The target is a YgiT-type zinc finger domain-containing protein from Ignavibacteria.

Target sequence: MECLKCYNDMYLHYVELKIEREDYNLELKKIPGYVCTECKETYIEEDEMSKIFETVEGLDKNINNIKQKKL

Starting nanobody, numbered sequentially along the chain: QVQLQESGGGLVQSGGSLRLSCAASRNIRDFTHFGWYRQAPGNQRELVASINSGDGTHYVDSVKGRFTISRDIAENTVYLQMNSLNPEDTAVYYCKGLIPYGSVSIEYWGKGTQVTVSS

Backbone model:
Amino acid sequence: MECLKCYNDMYLHYVELKIEREDYNLELKKIPGYVCTECKETYIEEDEMSKIFETVEGLDKNINNIKQKKL
Amino acid sequence: QVQLQESGGGLVQSGGSLRLSCAASRNIRDFTHFGWYRQAPGNQRELVASINSGDGTHYVDSVKGRFTISRDIAENTVYLQMNSLNPEDTAVYYCKGLIPYGSVSIEYWGKGTQVTVSS
């Protein structure tokens, strides 16, 4: 399957996903993804991202609830 | 949730034309790239054409001059105009979109639309 940026082959490998949020940074290691052999662009399929979205959404919600406590 | 939905496939005679549509449930300006891929029976899915956020396009040699990828922001849709079709173009055609997220991009695929070209 070809990369949309440089049109070279992609291969399935483990990638690192880094997400910067207002109140935290999240680093996930060894996520299955596709890596371009030439430009090294990394893609994760939507199905695999769905659990990551749920995790981030839950963290944001819980942190916002914590922040509602008056000091 | 992002969804891509292809339409416009069907049966067409050799030399004919079809236009495929890929409707997005999210503003197509949020995608850095769209691509059309195809998969014929017994083959791997292969890139056909791509378009980037600046309307730069790429085509594989087998479709150059016959196929045109385009996008319409107002209709929130990506198109593949296919002219001078031949039986070797018979395949399921898939739309793919990329959205940046953190240190990676997320791949979104449509479910595909069948194109059958009779001799």

All structures and binding outcomes here are computed estimates, and none has been measured.

The first design carries p.Gly102Ser, and predicted affinity improves. In the binder's CDR3, glycine only grazes target Lys18, whereas serine hydrogen-bonds to its backbone. Binder Ser103 gives up its own bond to that backbone, and binder Tyr101 gains contact with target Leu17. This design becomes the current lead.

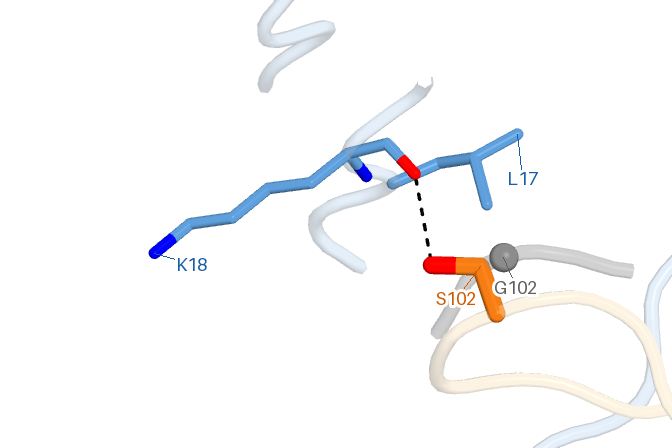
The p.Gly102Ser substitution near target Leu17 and Lys18, with the old side chain gray, the new one orange and target residues blue. Throughout, dashed lines are the polar contacts of just the one model drawn; the text follows the consensus of the predictions, so the two can differ.

Were the binder to take on p.Tyr101Gly, the expected result would be a large loss of binding. The CDR3 tyrosine rests against a hydrophobic patch formed by target Leu17, Ile19, Met49 and Phe53. Glycine makes no lasting contact, which suggests that covering this patch matters greatly. Tyr101 stays.

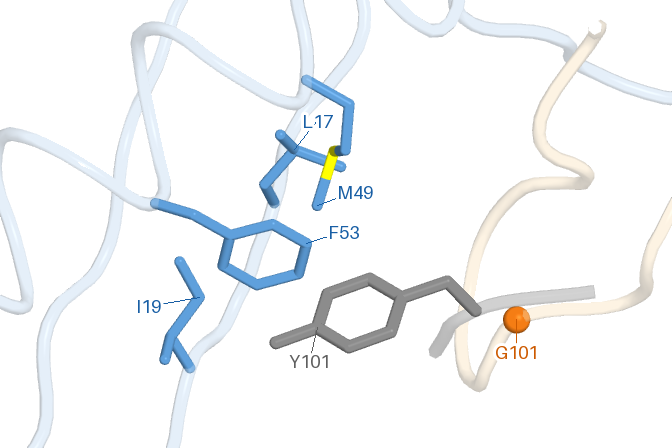
The p.Tyr101Gly substitution with target Leu17, Ile19, Met49 and Phe53.

The p.Tyr108Phe variant is predicted to keep the affinity of the current lead. Either ring at this CDR3 position lies against target Glu46, so the hydroxyl appears dispensable. The lead is unchanged.

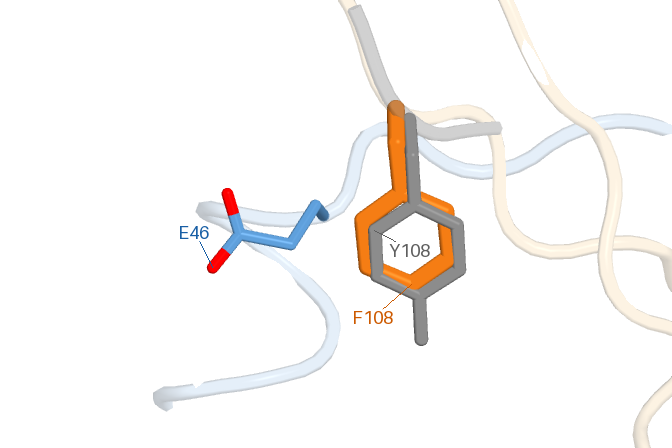
The p.Tyr108Phe substitution beside target Glu46.

According to the prediction, p.Tyr108His binds about as well as the current lead. Histidine keeps the contact with target Glu46 and adds a hydrogen bond to it. That bond may only replace bonds to water, and the substitution is not adopted.

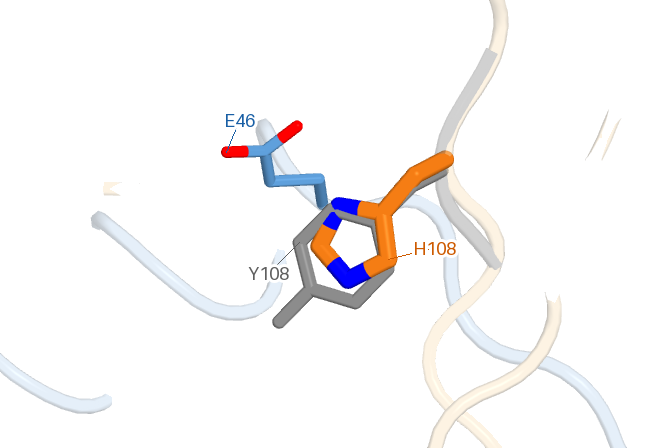
The p.Tyr108His substitution beside target Glu46.

For p.Ile106Val, the computed effect on binding is neutral. In CDR3, isoleucine touches Glu46, Met49 and Phe53 of the target's helix, while the shorter valine reaches only Met49. The outer contacts seem to contribute little, and the lead keeps isoleucine.

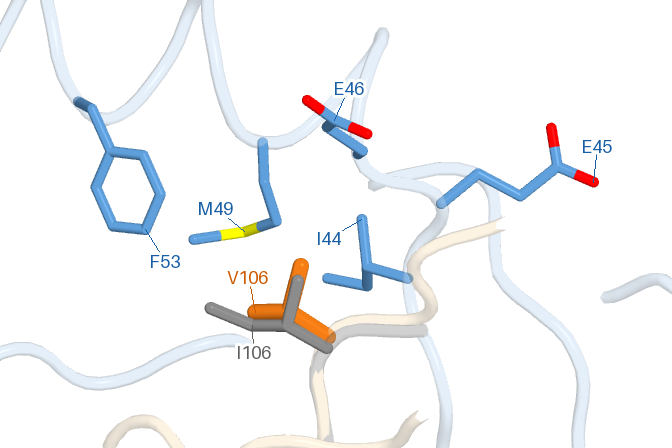
The p.Ile106Val substitution near target Glu46, Met49 and Phe53.

When p.Ile106Trp is introduced, predicted binding is greatly weakened. Tryptophan meets target Met49 and Phe53 but not Glu46, and binder Tyr101 loses its contact with Phe53. Since valine is tolerated, the likely problem is a bulky ring crowding the shared patch. The substitution is dropped.

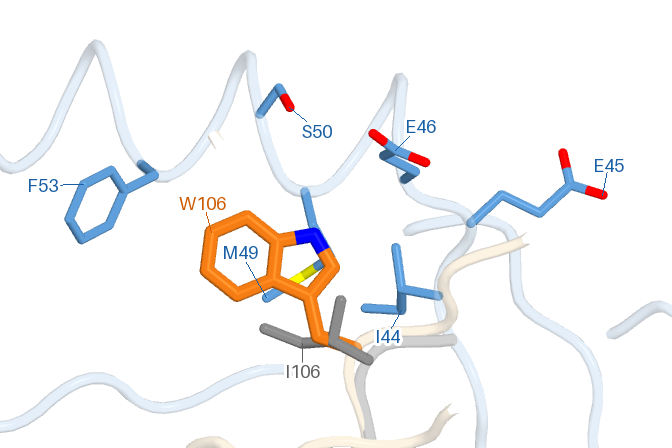
The p.Ile106Trp substitution near target Glu46, Met49 and Phe53.

The next design carries p.Leu98Phe + p.Tyr101Phe, and predicted affinity worsens. Both CDR3 positions keep their partners: target Leu4 and Tyr43 for 98, and the hydrophobic patch for 101. Framework residues Tyr37 and Leu47 lose hydrogen bonds to target Glu2, although binder Ser50 gains one to target Tyr7. Neither substitution can be singled out, and neither is kept.

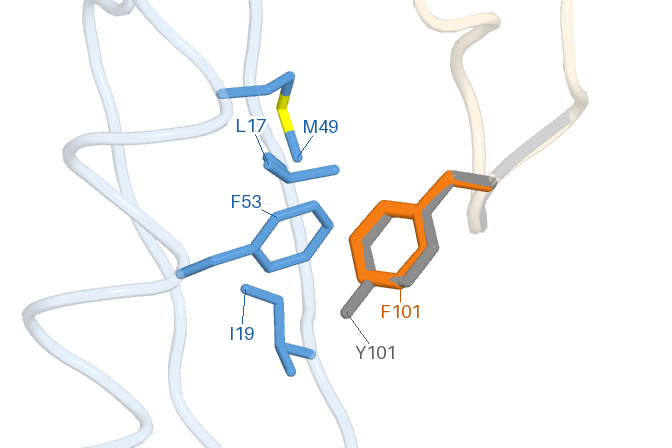
The p.Tyr101Phe substitution with target Leu17, Ile19, Met49 and Phe53.

With p.His33Phe + p.Ile99Leu, the binder would be expected to lose affinity. Position 33 in CDR1 touches target Leu4 and Lys5 with either ring, and position 99 in CDR3 has no persistent contact in either form. Binder Leu47 loses its hydrogen bond to target Glu2, while binder Ser50 gains one to target Tyr7. These shifts do not clearly explain the decline, and the lead stands.

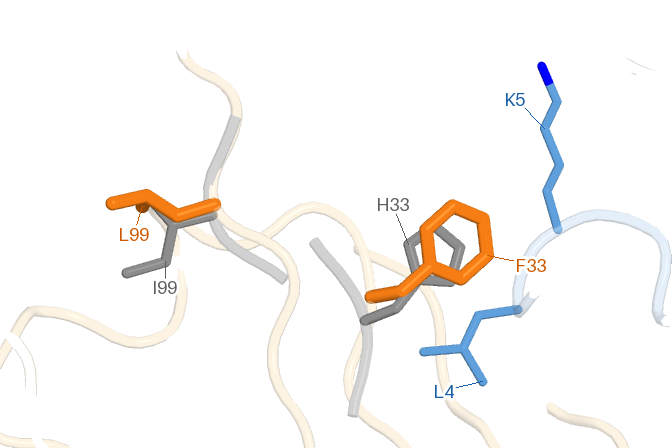
The p.His33Phe + p.Ile99Leu substitutions with target Leu4 and Lys5.

The p.Ser50His + p.Tyr108Phe variant is predicted to lose much of the current lead's affinity. In CDR2, serine only skims target Leu4 and Tyr7, whereas histidine presses against both and hydrogen-bonds to Tyr7. Binder Phe108 still meets target Glu46, but binder Tyr101 loses target Ile19. Because p.Tyr108Phe alone is neutral, histidine is the probable cause, perhaps by shifting the binder with its bulk. The pair is discarded.

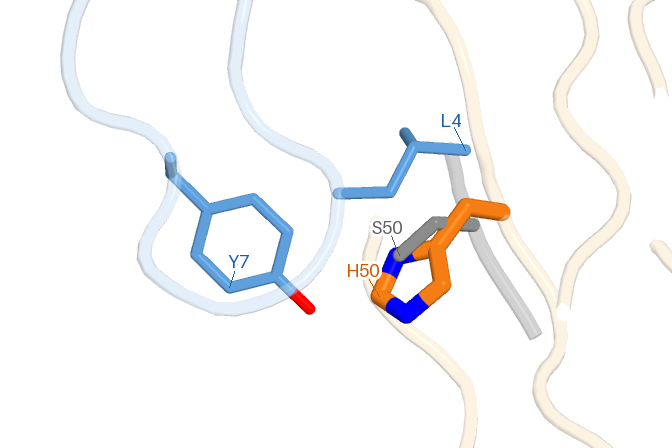
The p.Ser50His substitution near target Leu4 and Tyr7.

In the prediction, p.His58Tyr binds much like the current lead. Both side chains at this CDR2 position lean on target Tyr7, so either ring appears adequate. Histidine remains.

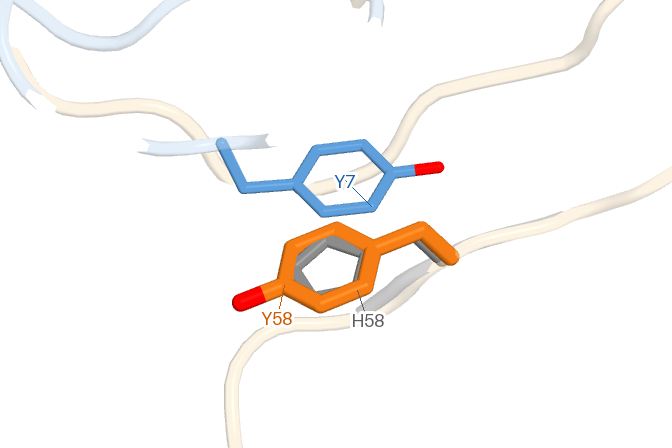
The p.His58Tyr substitution beside target Tyr7.

For p.Tyr101Lys, the computed effect is strongly unfavorable. Lysine merely brushes target Met49 and leaves the rest of the patch, while binder Ser103 loses its hydrogen bond to the backbone of target Glu16. A flexible, charged side chain is probably a poor cover for this nonpolar surface, and tyrosine is retained.

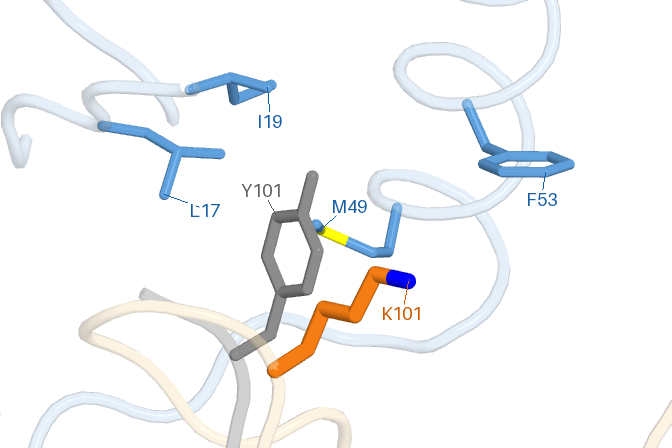
The p.Tyr101Lys substitution with target Leu17, Ile19, Met49 and Phe53.

When p.Tyr101Trp + p.Tyr108Asp is introduced, predicted binding falls sharply. The model cannot place this binder reliably, so its contacts are unknown. Tryptophan might overfill the patch, or aspartate might repel target Glu46, but both explanations are conjecture. The lead stands.

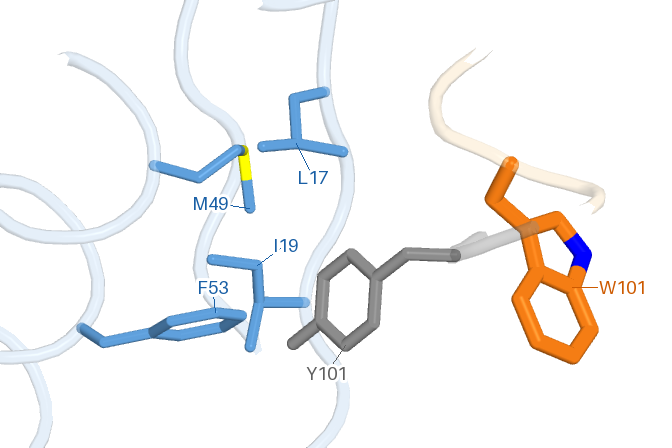
The p.Tyr101Trp substitution, laid onto the earlier design's pose, with target Leu17, Ile19, Met49 and Phe53.

The next design carries p.Ser102Met, and predicted affinity improves. Serine's hydrogen bond to the backbone of target Lys18 gives way to nonpolar contact with target Ile19, plausibly extending the cover that binder Tyr101 provides. Elsewhere, binder Leu47 and Ser50 engage target Leu4 and Tyr7, respectively, while binder Tyr37 loses target Glu2 and Leu4. This design becomes the current lead.

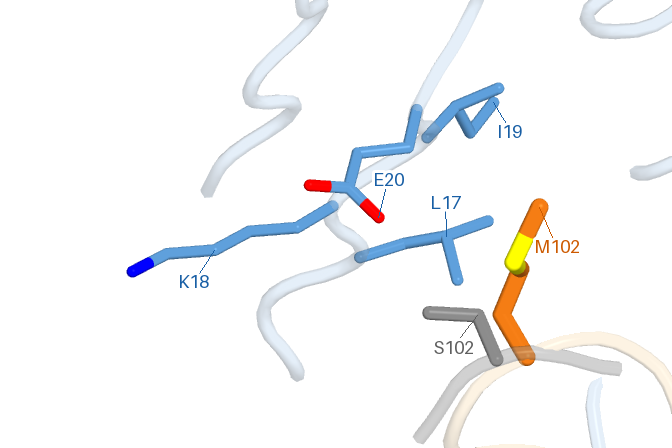
The p.Ser102Met substitution near target Leu17, Lys18 and Ile19.

Adding p.Gly35Leu would be expected to cause a large loss of binding. Glycine in CDR1 scarcely reaches target Leu4. Leucine contacts it directly, but binder Leu47 and Lys96 lose their contacts with it, and binder Ser50 loses its bond to target Tyr7. Glycine probably leaves the room that Leu4 needs, and it stays.

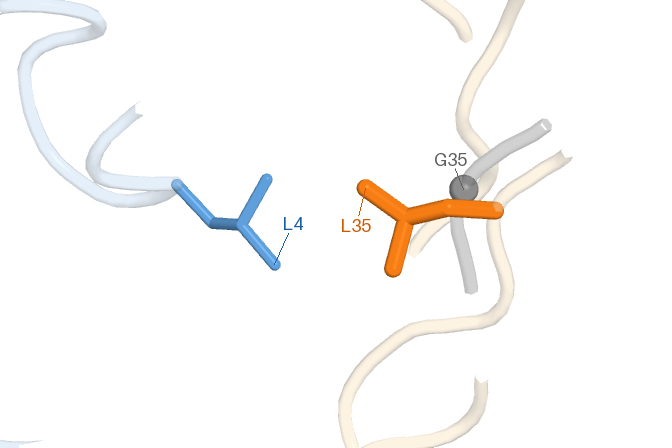
The p.Gly35Leu substitution beside target Leu4.

The p.Tyr101Val + p.Glu107Ala variant is predicted to lose a great deal of affinity. Valine reaches only Phe53 of the target's patch. At CDR3 position 107, alanine keeps the backbone hydrogen bonds to target Ile44 and Glu46 and the contact with Tyr43, but sheds both the contact with target Glu45 and the like charge beside it. Earlier results at 101 make valine the likelier cause, though it is not tested alone. Neither substitution is kept.

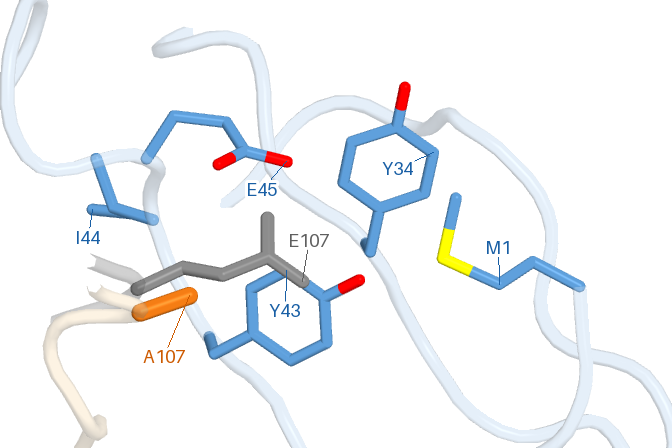
The p.Glu107Ala substitution near target Tyr43, Ile44 and Glu45.

According to the prediction, p.Phe34Ser + p.Glu107Met binds better than the current lead. Binder position 34 in CDR1 hardly meets target Leu4 in either form. Methionine preserves the backbone bonds and the contacts with target Tyr43 and Glu45, removes the like charge and reaches target Tyr34. Binder Tyr37 also regains target Glu2 and Leu4, as binder Leu47 and Ser50 give up their recent gains. Methionine's chemistry offers a plausible explanation, but the credit belongs to the pair, which is carried into the new lead.

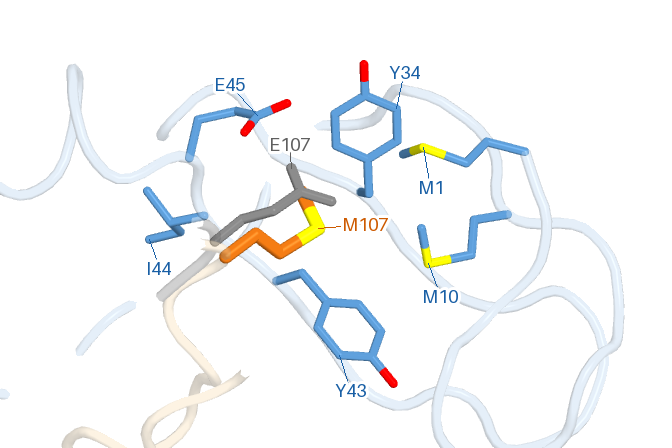
The p.Glu107Met substitution near target Tyr34, Tyr43 and Glu45.

For p.Leu98Thr + p.Ser105Pro, the computed effect is strongly unfavorable. In CDR3, threonine keeps target Tyr43 but loses Leu4 and Lys5. Proline gains contact with target Glu41 and keeps a backbone bond to Ile44, yet forfeits serine's hydrogen bonds to Lys5 and the Thr42 backbone. Lacking an amide hydrogen, proline probably disrupts the pairing of CDR3 with this target strand, though threonine may also contribute. The pair is dropped.

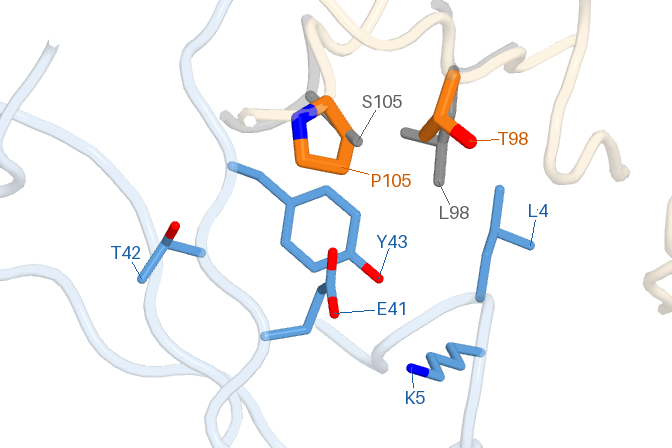
The p.Leu98Thr + p.Ser105Pro substitutions near target Leu4, Lys5, Glu41, Thr42 and Tyr43.

The best design overall differs from the start by p.Phe34Ser + p.Gly102Met + p.Glu107Met. It is predicted to bind far better, with a confidently modelled interface.

Final sequence: QVQLQESGGGLVQSGGSLRLSCAASRNIRDFTHSGWYRQAPGNQRELVASINSGDGTHYVDSVKGRFTISRDIAENTVYLQMNSLNPEDTAVYYCKGLIPYMSVSIMYWGKGTQVTVSS

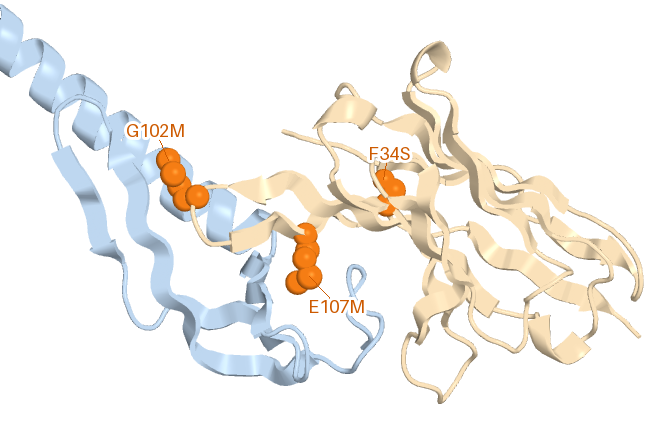
The final complex, with the target pale blue, the binder pale orange and side chains that differ from the start as orange spheres.

Against this target, the predictions favor a CDR3 that pairs its backbone with the target's Thr42 to Glu46 stretch and covers the patch of Leu17, Ile19, Met49 and Phe53. On the binder, that means tyrosine at 101, where every design with a replacement fares worse, methionine at 102, and a compact aliphatic residue rather than tryptophan at 106. Leu98 and Ser105 are best retained, and proline at 105 is suspect. Methionine at 107, uncharged beside target Glu45, is favored in combination with serine at binder position 34.

Around target Leu4 and Tyr7, the predictions favor small residues at binder positions 35 and 50, where added bulk brings new contacts but accompanies large losses. Binder positions 58 and 108 tolerate the alternative rings tried, without gain. The main things to avoid are uncovering the hydrophobic patch, placing a charge on it and crowding target Leu4.